Researcher: The target is an NFACT RNA-binding domain-containing protein from Phycodnaviridae, possibly just one domain. The site spans its N-terminus, a helix with the adjoining loop, and a strand-and-loop region.

Target: MRHYNKMKTFISHDGIKIFVGENAKDNDVLTESAYPNEWWMHVSGHPGSHVVISHEGDLLPKETKTDAAALAAHFSKARGQKMTKVDLCRVRETTKGKVAGQVYLDGNVMQLTMFMNKEKPRLERLFSRISPQ

Starting 84-residue minibinder: EEEEEEASSREKLRYVLRRLVRSYRSYREEGGDPESLEIYRVAIEDYSKDPRILSVFERFLEAVERGDLEEASRYLRELVRLAS

The two are predicted to dock like this:
């Protein structure tokens, strides 16, 4: 089982683990150690945590996708915005930059729009179900 | 089951080493923080039980730290060979 030092781990609505980096080094360890087919998220255009979903399937369950995107927006410099965009891709579509936590995205990158004022109950549920790594 | 997990871990190790090689080429060509190479320790330890692989990776990092990039490159090639 993978061990990510000093990272937050959440359990999605669907029982899927979601990993969230706590700083630039954690983000690099998380992203560079993740499986290539796992899903990756990060808030668009702002500093924020890298988020990896422990799911390799082509179909990412809708509630898990929304859970992970809400976490990415929450653990970012865009926290508090009513509308936040989140990038979504496979880990294999990330390339580490030279600066800690820096990532370039290439390939099939999707973008989700999050309206965070509607997600308070979701975040409360996620924080109540944090799983130790 | 054990053989399938070992084969899967070996494939993931090879994948991680390709990412390490890419990061090392950037480091060698443009410089940077040796910590950008050290981060791969976590995945290598997770995907390999072979103490030779761990030992060679540590020697690679030591060579990087002392600036001996010819030796670092040699250890990296050995690491890739062991994982093949």
């Amino acid at each position: 089982m993978r061990h990510y030092n000093k990272m937050k781990t959440f359990i999605s609505h669907d029982g899927i683990k979601i990993f969230v980096g706590e700083n630039a080094k954690d983000n690099d360890v998380l992203t560079e150690s993740a499986y290539p087919n796992e899903w990756w998220m990060h808030v668009s255009g702002h500093p924020g945590s890298h988020v990896v979903i422990s799911h390799e399937g082509d179909l990412l369950p809708k509630e898990t996708k929304t859970d992970a995107a809400a976490l990415a927006a929450h653990f970012s410099k865009a926290r508090g915005q009513k509308m936040t965009k989140v990038d979504l891709c496979r880990v294999r579509e990330t390339t580490k930059g030279k600066v800690a936590g820096q990532v370039y995205l290439d390939g099939n990158v999707m973008q989700l729009t999050m309206f965070m004022n509607k997600e308070k109950p979701r975040l409360e549920r996620l924080f109540s179900r944090i799983s130790p790594q | 089951e054990e053989e399938e997990e070992e084969a899967s871990s070996r494939e993931k190790l090879r994948y991680v080493l390709r990412r390490l090689v890419r990061s090392y080429r950037s480091y060698r060509e443009e410089g940077g923080d040796p910590e950008s190479l050290e981060i791969y320790r976590v995945a290598i330890e997770d995907y390999s039980k072979d103490p030779r692989i761990l030992s060679v990776f540590e020697r690679f990092l030591e060579a990087v730290e002392r600036g001996d990039l010819e030796e670092a490159s040699r250890y990296l090639r050995e690491l890739v060979r062991l994982a093949s």

Modeller: Every structure and binding effect here is computed by a prediction model, not measured.

Researcher: One design changes binder Lys12 to Tyr, Ile39 to Lys and Asp46 to Asn. On the target, Lys12 touches Tyr35, Ile39 touches Asp28, Val29, Glu32 and Lys96, and Asp46 meets Arg2 and His3. How does it fare against the start?

Modeller: Far worse in the prediction, with no reliable pose. No single substitution can be blamed from this alone.

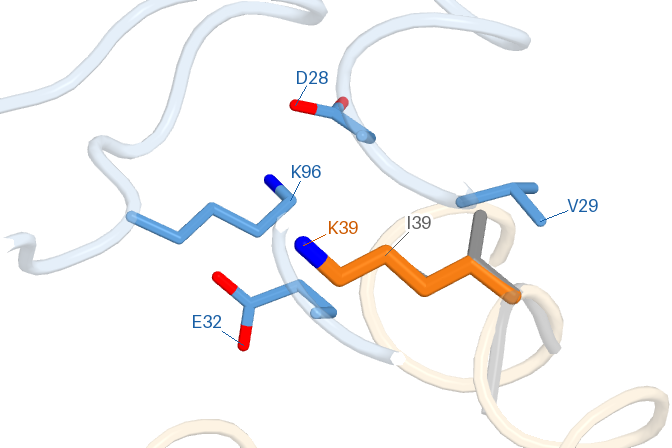
Ile39 to Lys on the earlier pose near target Asp28, Val29, Glu32 and Lys96, with the old side chain gray, the new orange and target residues blue. Here and below, any dashes link polar atoms that lie close in one sampled model; a bond that most other predictions lack is treated as absent in the text.

Researcher: Do Arg22 to Pro, Ser36 to Gln and Asp46 to Glu improve binding? The originals graze target Thr95, graze Lys96 and contact Arg2 and His3, respectively.

Modeller: No, predicted binding declines sharply, and the placement is uncertain. Proline may disrupt the binder's first helix, though its effect isn't isolated.

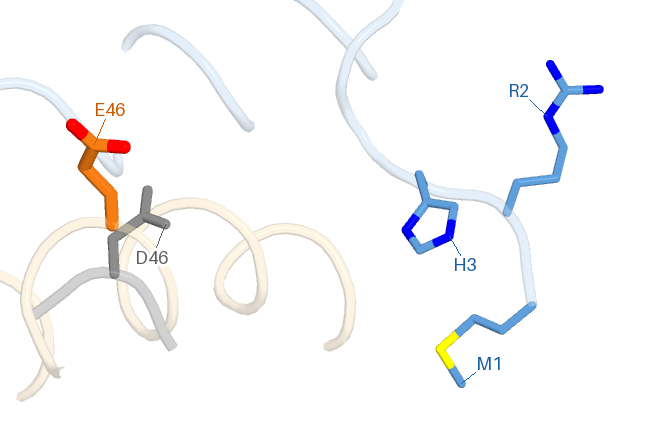
Asp46 to Glu beside target Met1, Arg2 and His3.

Researcher: Binder Tyr15 rests on target Pro36. How does Tyr15 to Leu stack up?

Modeller: Far behind the start, as modelled, without a dependable pose. Aromatic rings stack well on proline, which leucine probably cannot match.

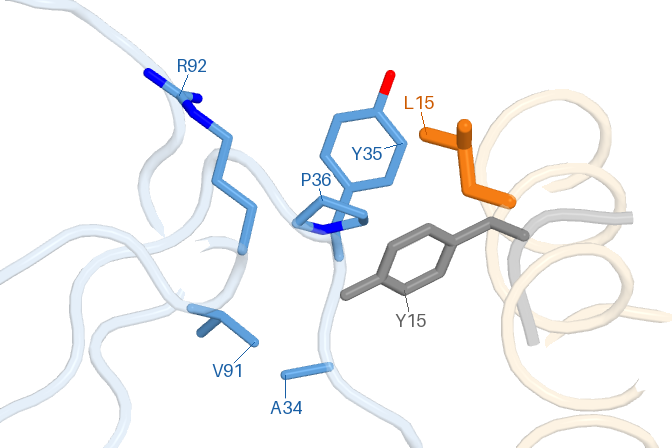
Tyr15 to Leu near target Tyr35, Pro36 and Arg92.

Researcher: Rate binder Glu30 to Ile. The glutamate forms a salt bridge with target Lys98.

Modeller: Predicted to be very harmful. No convincing complex forms, plausibly because isoleucine cannot pair with that positive charge.

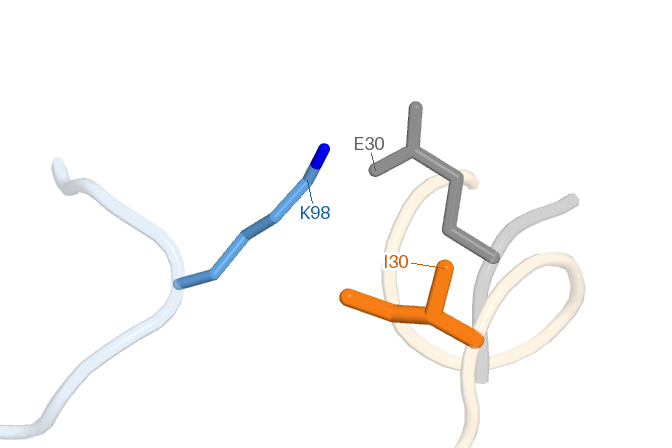
Glu30 to Ile beside target Lys98.

Researcher: Do Lys12 to Val, Tyr15 to Met and Tyr40 to Arg make a better binder? The originals touch target Tyr35, Pro36 and Glu32, respectively, Tyr40 with a hydrogen bond.

Modeller: No, it is predicted to be much poorer, with no settled pose to separate the effects.

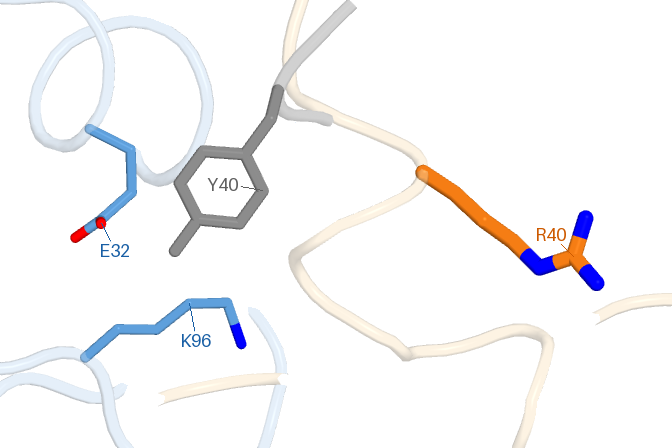
Tyr40 to Arg on the earlier pose, near target Glu32 and Lys96.

Researcher: Binder Asp46 lies against target Arg2 and hydrogen-bonds to the His3 backbone. Does Asp46 to Asn alone bind more tightly or loosely?

Modeller: Much more loosely, by prediction, and without a clear pose. Asparagine is similar in size, so the negative charge near Arg2 probably matters.

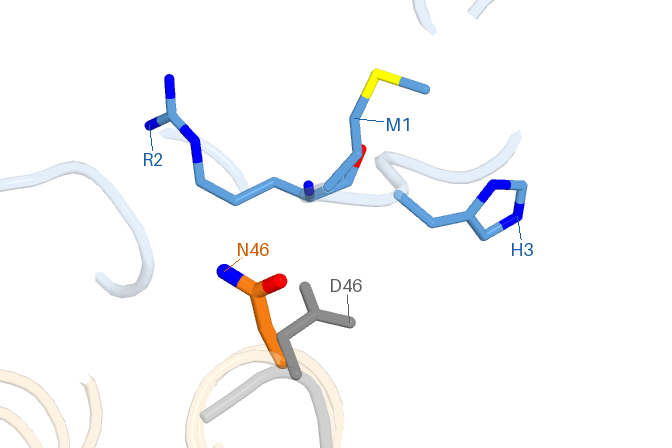
Asp46 to Asn on the earlier pose, near target Arg2 and His3.

Researcher: The start remains the best design so far. How does Lys12 to Arg fare, where the binder touches target Tyr35?

Modeller: It is predicted to fare better, and carries forward. Arg12 keeps the packing, hydrogen-bonds to Tyr35 and forms a salt bridge with target Glu56, probably thanks to its longer reach. The binder's Glu30 backbone also gains a hydrogen bond to target Lys98.

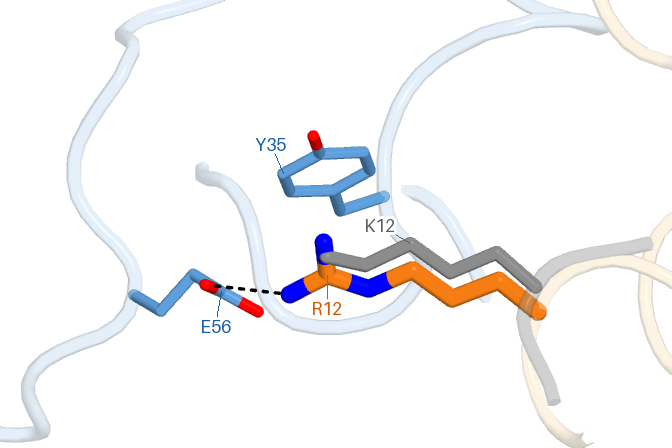
Lys12 to Arg with target Tyr35 and Glu56.

Researcher: Binder Ile39 sits among target Asp28, Val29, Glu32 and Lys96. Does Ile39 to His improve on the best design so far?

Modeller: No, computed binding falls steeply, leaving no trustworthy pose. A flat, polar ring may fit this spot less well than a branched hydrocarbon.

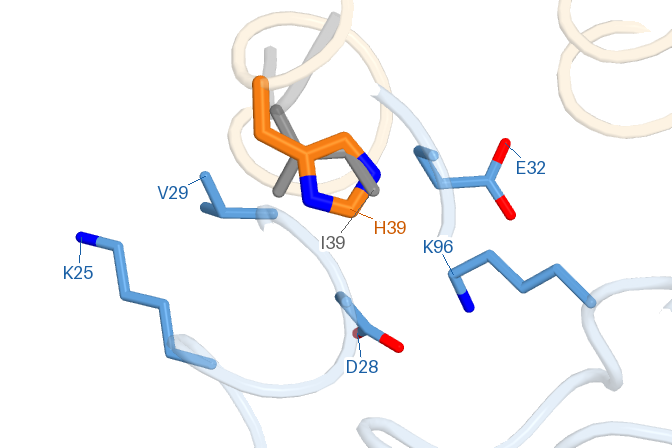
Ile39 to His among target Asp28, Val29, Glu32 and Lys96.

Researcher: Binder Arg19 forms a salt bridge with target Glu32 and hydrogen-bonds to Thr94's side chain and backbone. Where does Arg19 to Ala stand?

Modeller: Far behind in predicted binding, with its placement unresolved. Alanine presumably lacks the reach and charge to link those residues.

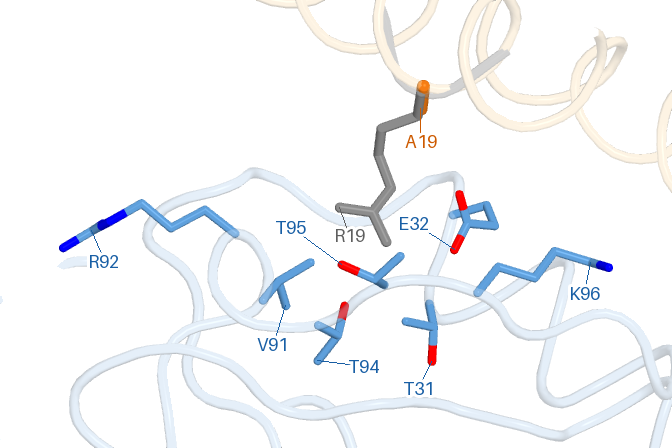
Arg19 to Ala on the earlier pose, near target Glu32 and Thr94.

Researcher: Rate Tyr15 to Ile, Arg19 to Glu and Glu35 to Leu. On the target, Tyr15 meets Pro36, Arg19 holds Glu32 and Thr94, and Glu35 pairs with Lys25.

Modeller: Very harmful, the prediction suggests, with no reliable pose. Glu19 might repel target Glu32, but the other substitutions may contribute.

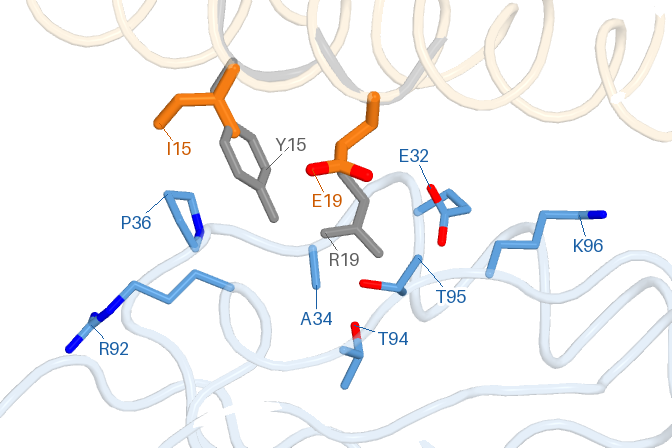
Arg19 to Glu and Tyr15 to Ile on the earlier pose, near target Glu32, Pro36 and Thr94.

Researcher: Does Arg19 to Lys, at that same link between target Glu32 and Thr94, make a better binder?

Modeller: No, a poorer one, as computed. Lysine keeps the salt bridge but loses the Thr94 hydrogen bonds, and binder Arg22 loses its bond to target Thr95. Charge alone seems insufficient.

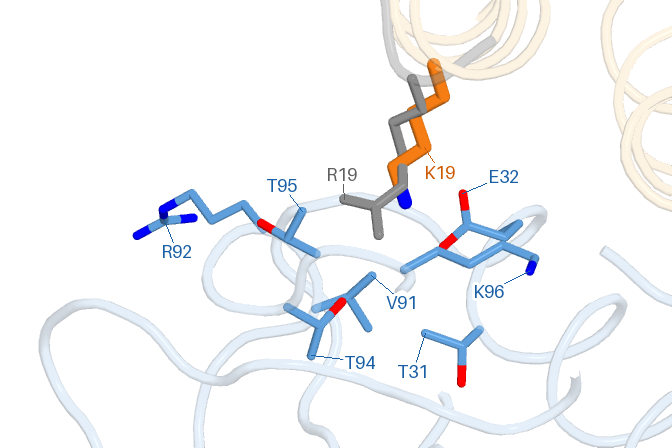
Arg19 to Lys near target Glu32, Thr94 and Thr95.

Researcher: Binder Ser23 only brushes target Lys96. Does Ser23 to Thr tighten or loosen binding?

Modeller: It tightens predicted binding, and is kept alongside Arg12. Threonine packs against Lys96, probably helped by its extra methyl group.

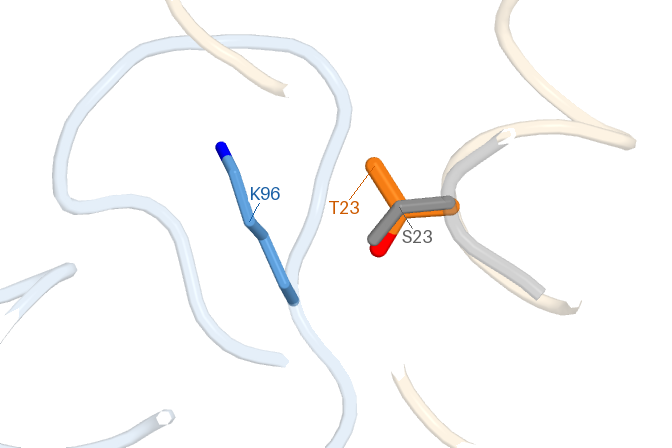
Ser23 to Thr beside target Lys96.

Researcher: How do Tyr15 to Phe, Arg22 to Lys and Ala43 to Val fare? The originals touch target Pro36, hydrogen-bond to Thr95 and touch Ser33, respectively.

Modeller: Worse, in the model. Phe15 still meets Pro36 and Val43 adds target Glu32, but Lys22 hardly reaches Thr95. Binder Glu35 loses target Lys25, and binder Ile39 loses target Val29. Which substitution is responsible is unclear.

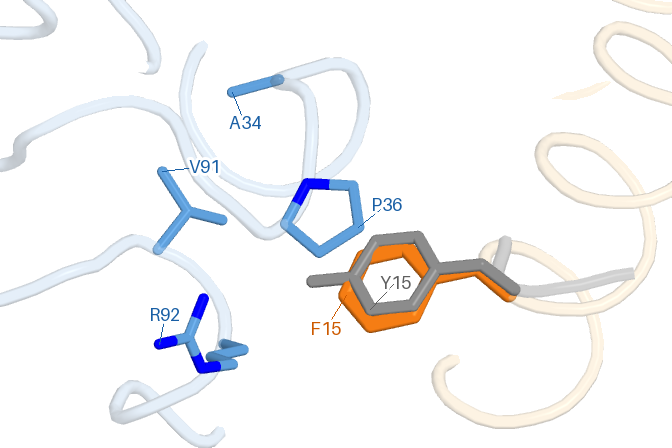
Tyr15 to Phe near target Ala34, Pro36 and Arg92.

Researcher: Do Ser26 to Val, Ser36 to Asn and Ala43 to Ile improve binding? Ser26 has no steady contact, Ser36 skims target Lys96 and Lys98, and Ala43 touches target Ser33.

Modeller: Yes, predicted binding improves, and all are kept. On the target, Val26 packs against Gly97, Lys98 and Tyr104, Asn36 hydrogen-bonds to Lys96 and the Lys98 backbone, and Ile43 covers Val29, Glu32 and Ser33. Together they probably fill gaps left by small residues.

Binder Arg12, Arg19 and Arg22 gain hydrogen bonds to the target backbone at Ser33, Val91 and Thr94, respectively. Arg12 gives up its polar links to target Tyr35 and Glu56, and binder Glu35 its packing against target Lys25.

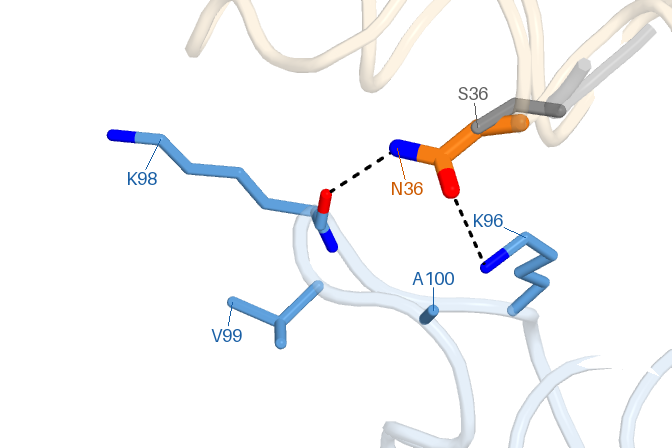
Ser36 to Asn near target Lys96 and Lys98.

Researcher: How do Arg19 to Lys, Arg22 to Glu and Thr23 to Tyr stack up against that design? On the target, Arg19 holds Glu32, Val91 and Thr94, Arg22 bonds to Thr94, and Thr23 touches Lys96.

Modeller: Far behind, in a different predicted pose. Lys19 touches target Ser33, while Glu22 and Tyr23 find no steady partner, suggesting the first helix loses its anchoring.

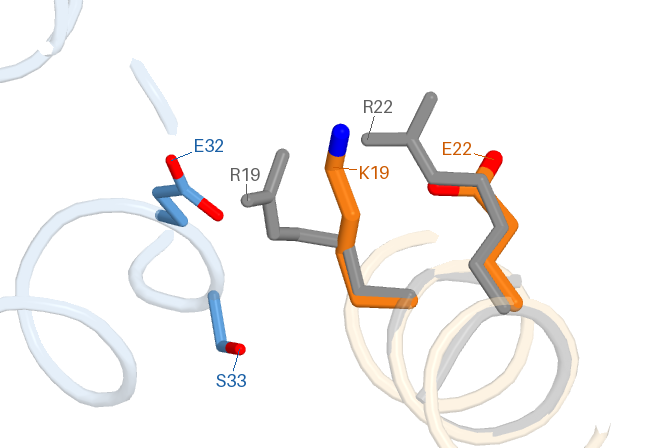
Arg19 to Lys and Arg22 to Glu near target Glu32 and Ser33, with the old binder laid onto the new pose.

Researcher: Rate Tyr15 to Leu, Arg19 to Asn and Tyr40 to Gly. The tyrosines touch target Pro36 and Glu32, respectively, and Arg19 has those same partners.

Modeller: Very harmful by prediction, with no credible pose. Shrinking these side chains probably costs both packing and hydrogen bonds.

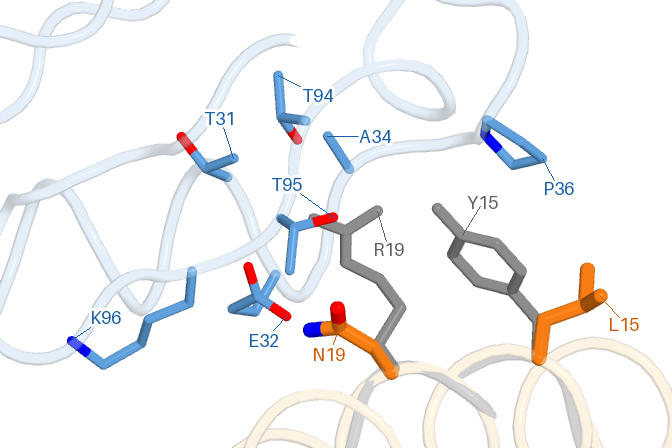
Arg19 to Asn and Tyr15 to Leu on the earlier pose, near target Glu32, Pro36 and Thr94.

Researcher: Is the binder better with just Arg19 to Val, at the contact with target Glu32, Val91 and Thr94?

Modeller: No, it is expected to be far poorer, and its position is uncertain. Valine is presumably too short and nonpolar for these partners.

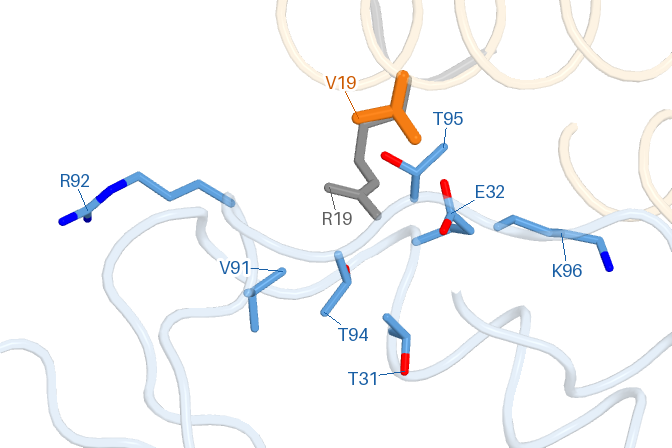
Arg19 to Val on the earlier pose, near target Glu32, Val91 and Thr94.

Researcher: Binder Asn36 hydrogen-bonds to target Lys96 and the Lys98 backbone. Does Asn36 to Phe bind more tightly or loosely?

Modeller: Much more loosely, as modelled. The ring lies against both lysines but makes no hydrogen bonds, a likely cause. Binder Arg22 also loses its bond to target Thr94, and binder Glu30 its packing against target Tyr104.

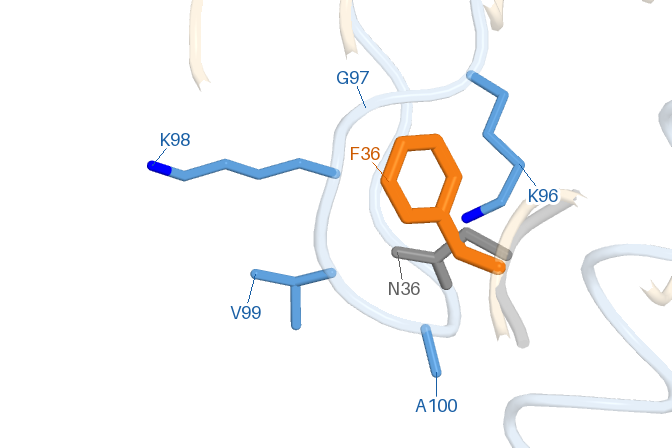
Asn36 to Phe near target Lys96, Gly97 and Lys98.

Researcher: Which design is best overall?

Modeller: The one combining Lys12 to Arg, Ser23 to Thr, Ser26 to Val, Ser36 to Asn and Ala43 to Ile. It is predicted to bind far better than the start, with a confidently modelled interface.

Final design: EEEEEEASSRERLRYVLRRLVRTYRVYREEGGDPENLEIYRVIIEDYSKDPRILSVFERFLEAVERGDLEEASRYLRELVRLAS

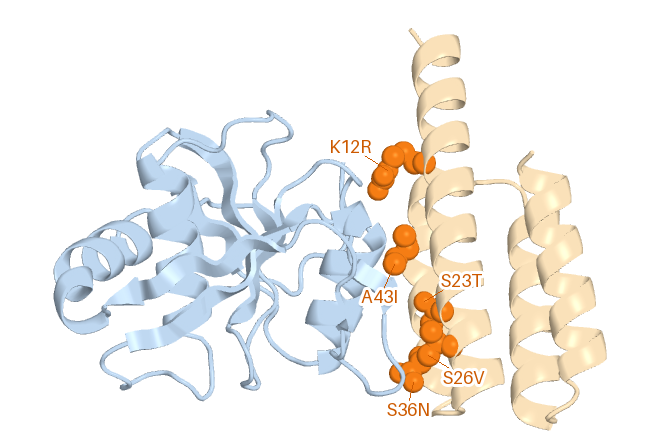
The final complex, with the target pale blue, the binder pale orange and side chains that differ from the start as orange spheres.

Researcher: What does this target want from a binder?

Modeller: On the binder's first helix, the predictions favor Arg19 linking target Glu32 to Val91 and Thr94, Tyr15 against target Pro36, Arg12 against target Tyr35, and Glu30 near target Lys98. Arg22 adds backbone hydrogen bonding, while Thr23 and Val26 supply compact packing.

On the second helix, they favor polar Asn36, hydrophobic Ile39, Val42 and Ile43, Tyr40 hydrogen-bonding to target Glu32, and acidic Asp46 by the target's N-terminus. Val26, Asn36 and Ile43 show their gain only as a group.

They argue against replacing Arg19, even with lysine, trading Tyr15 for an aliphatic residue, neutralizing Glu30 or Asp46, or placing histidine at 39 or phenylalanine at 36.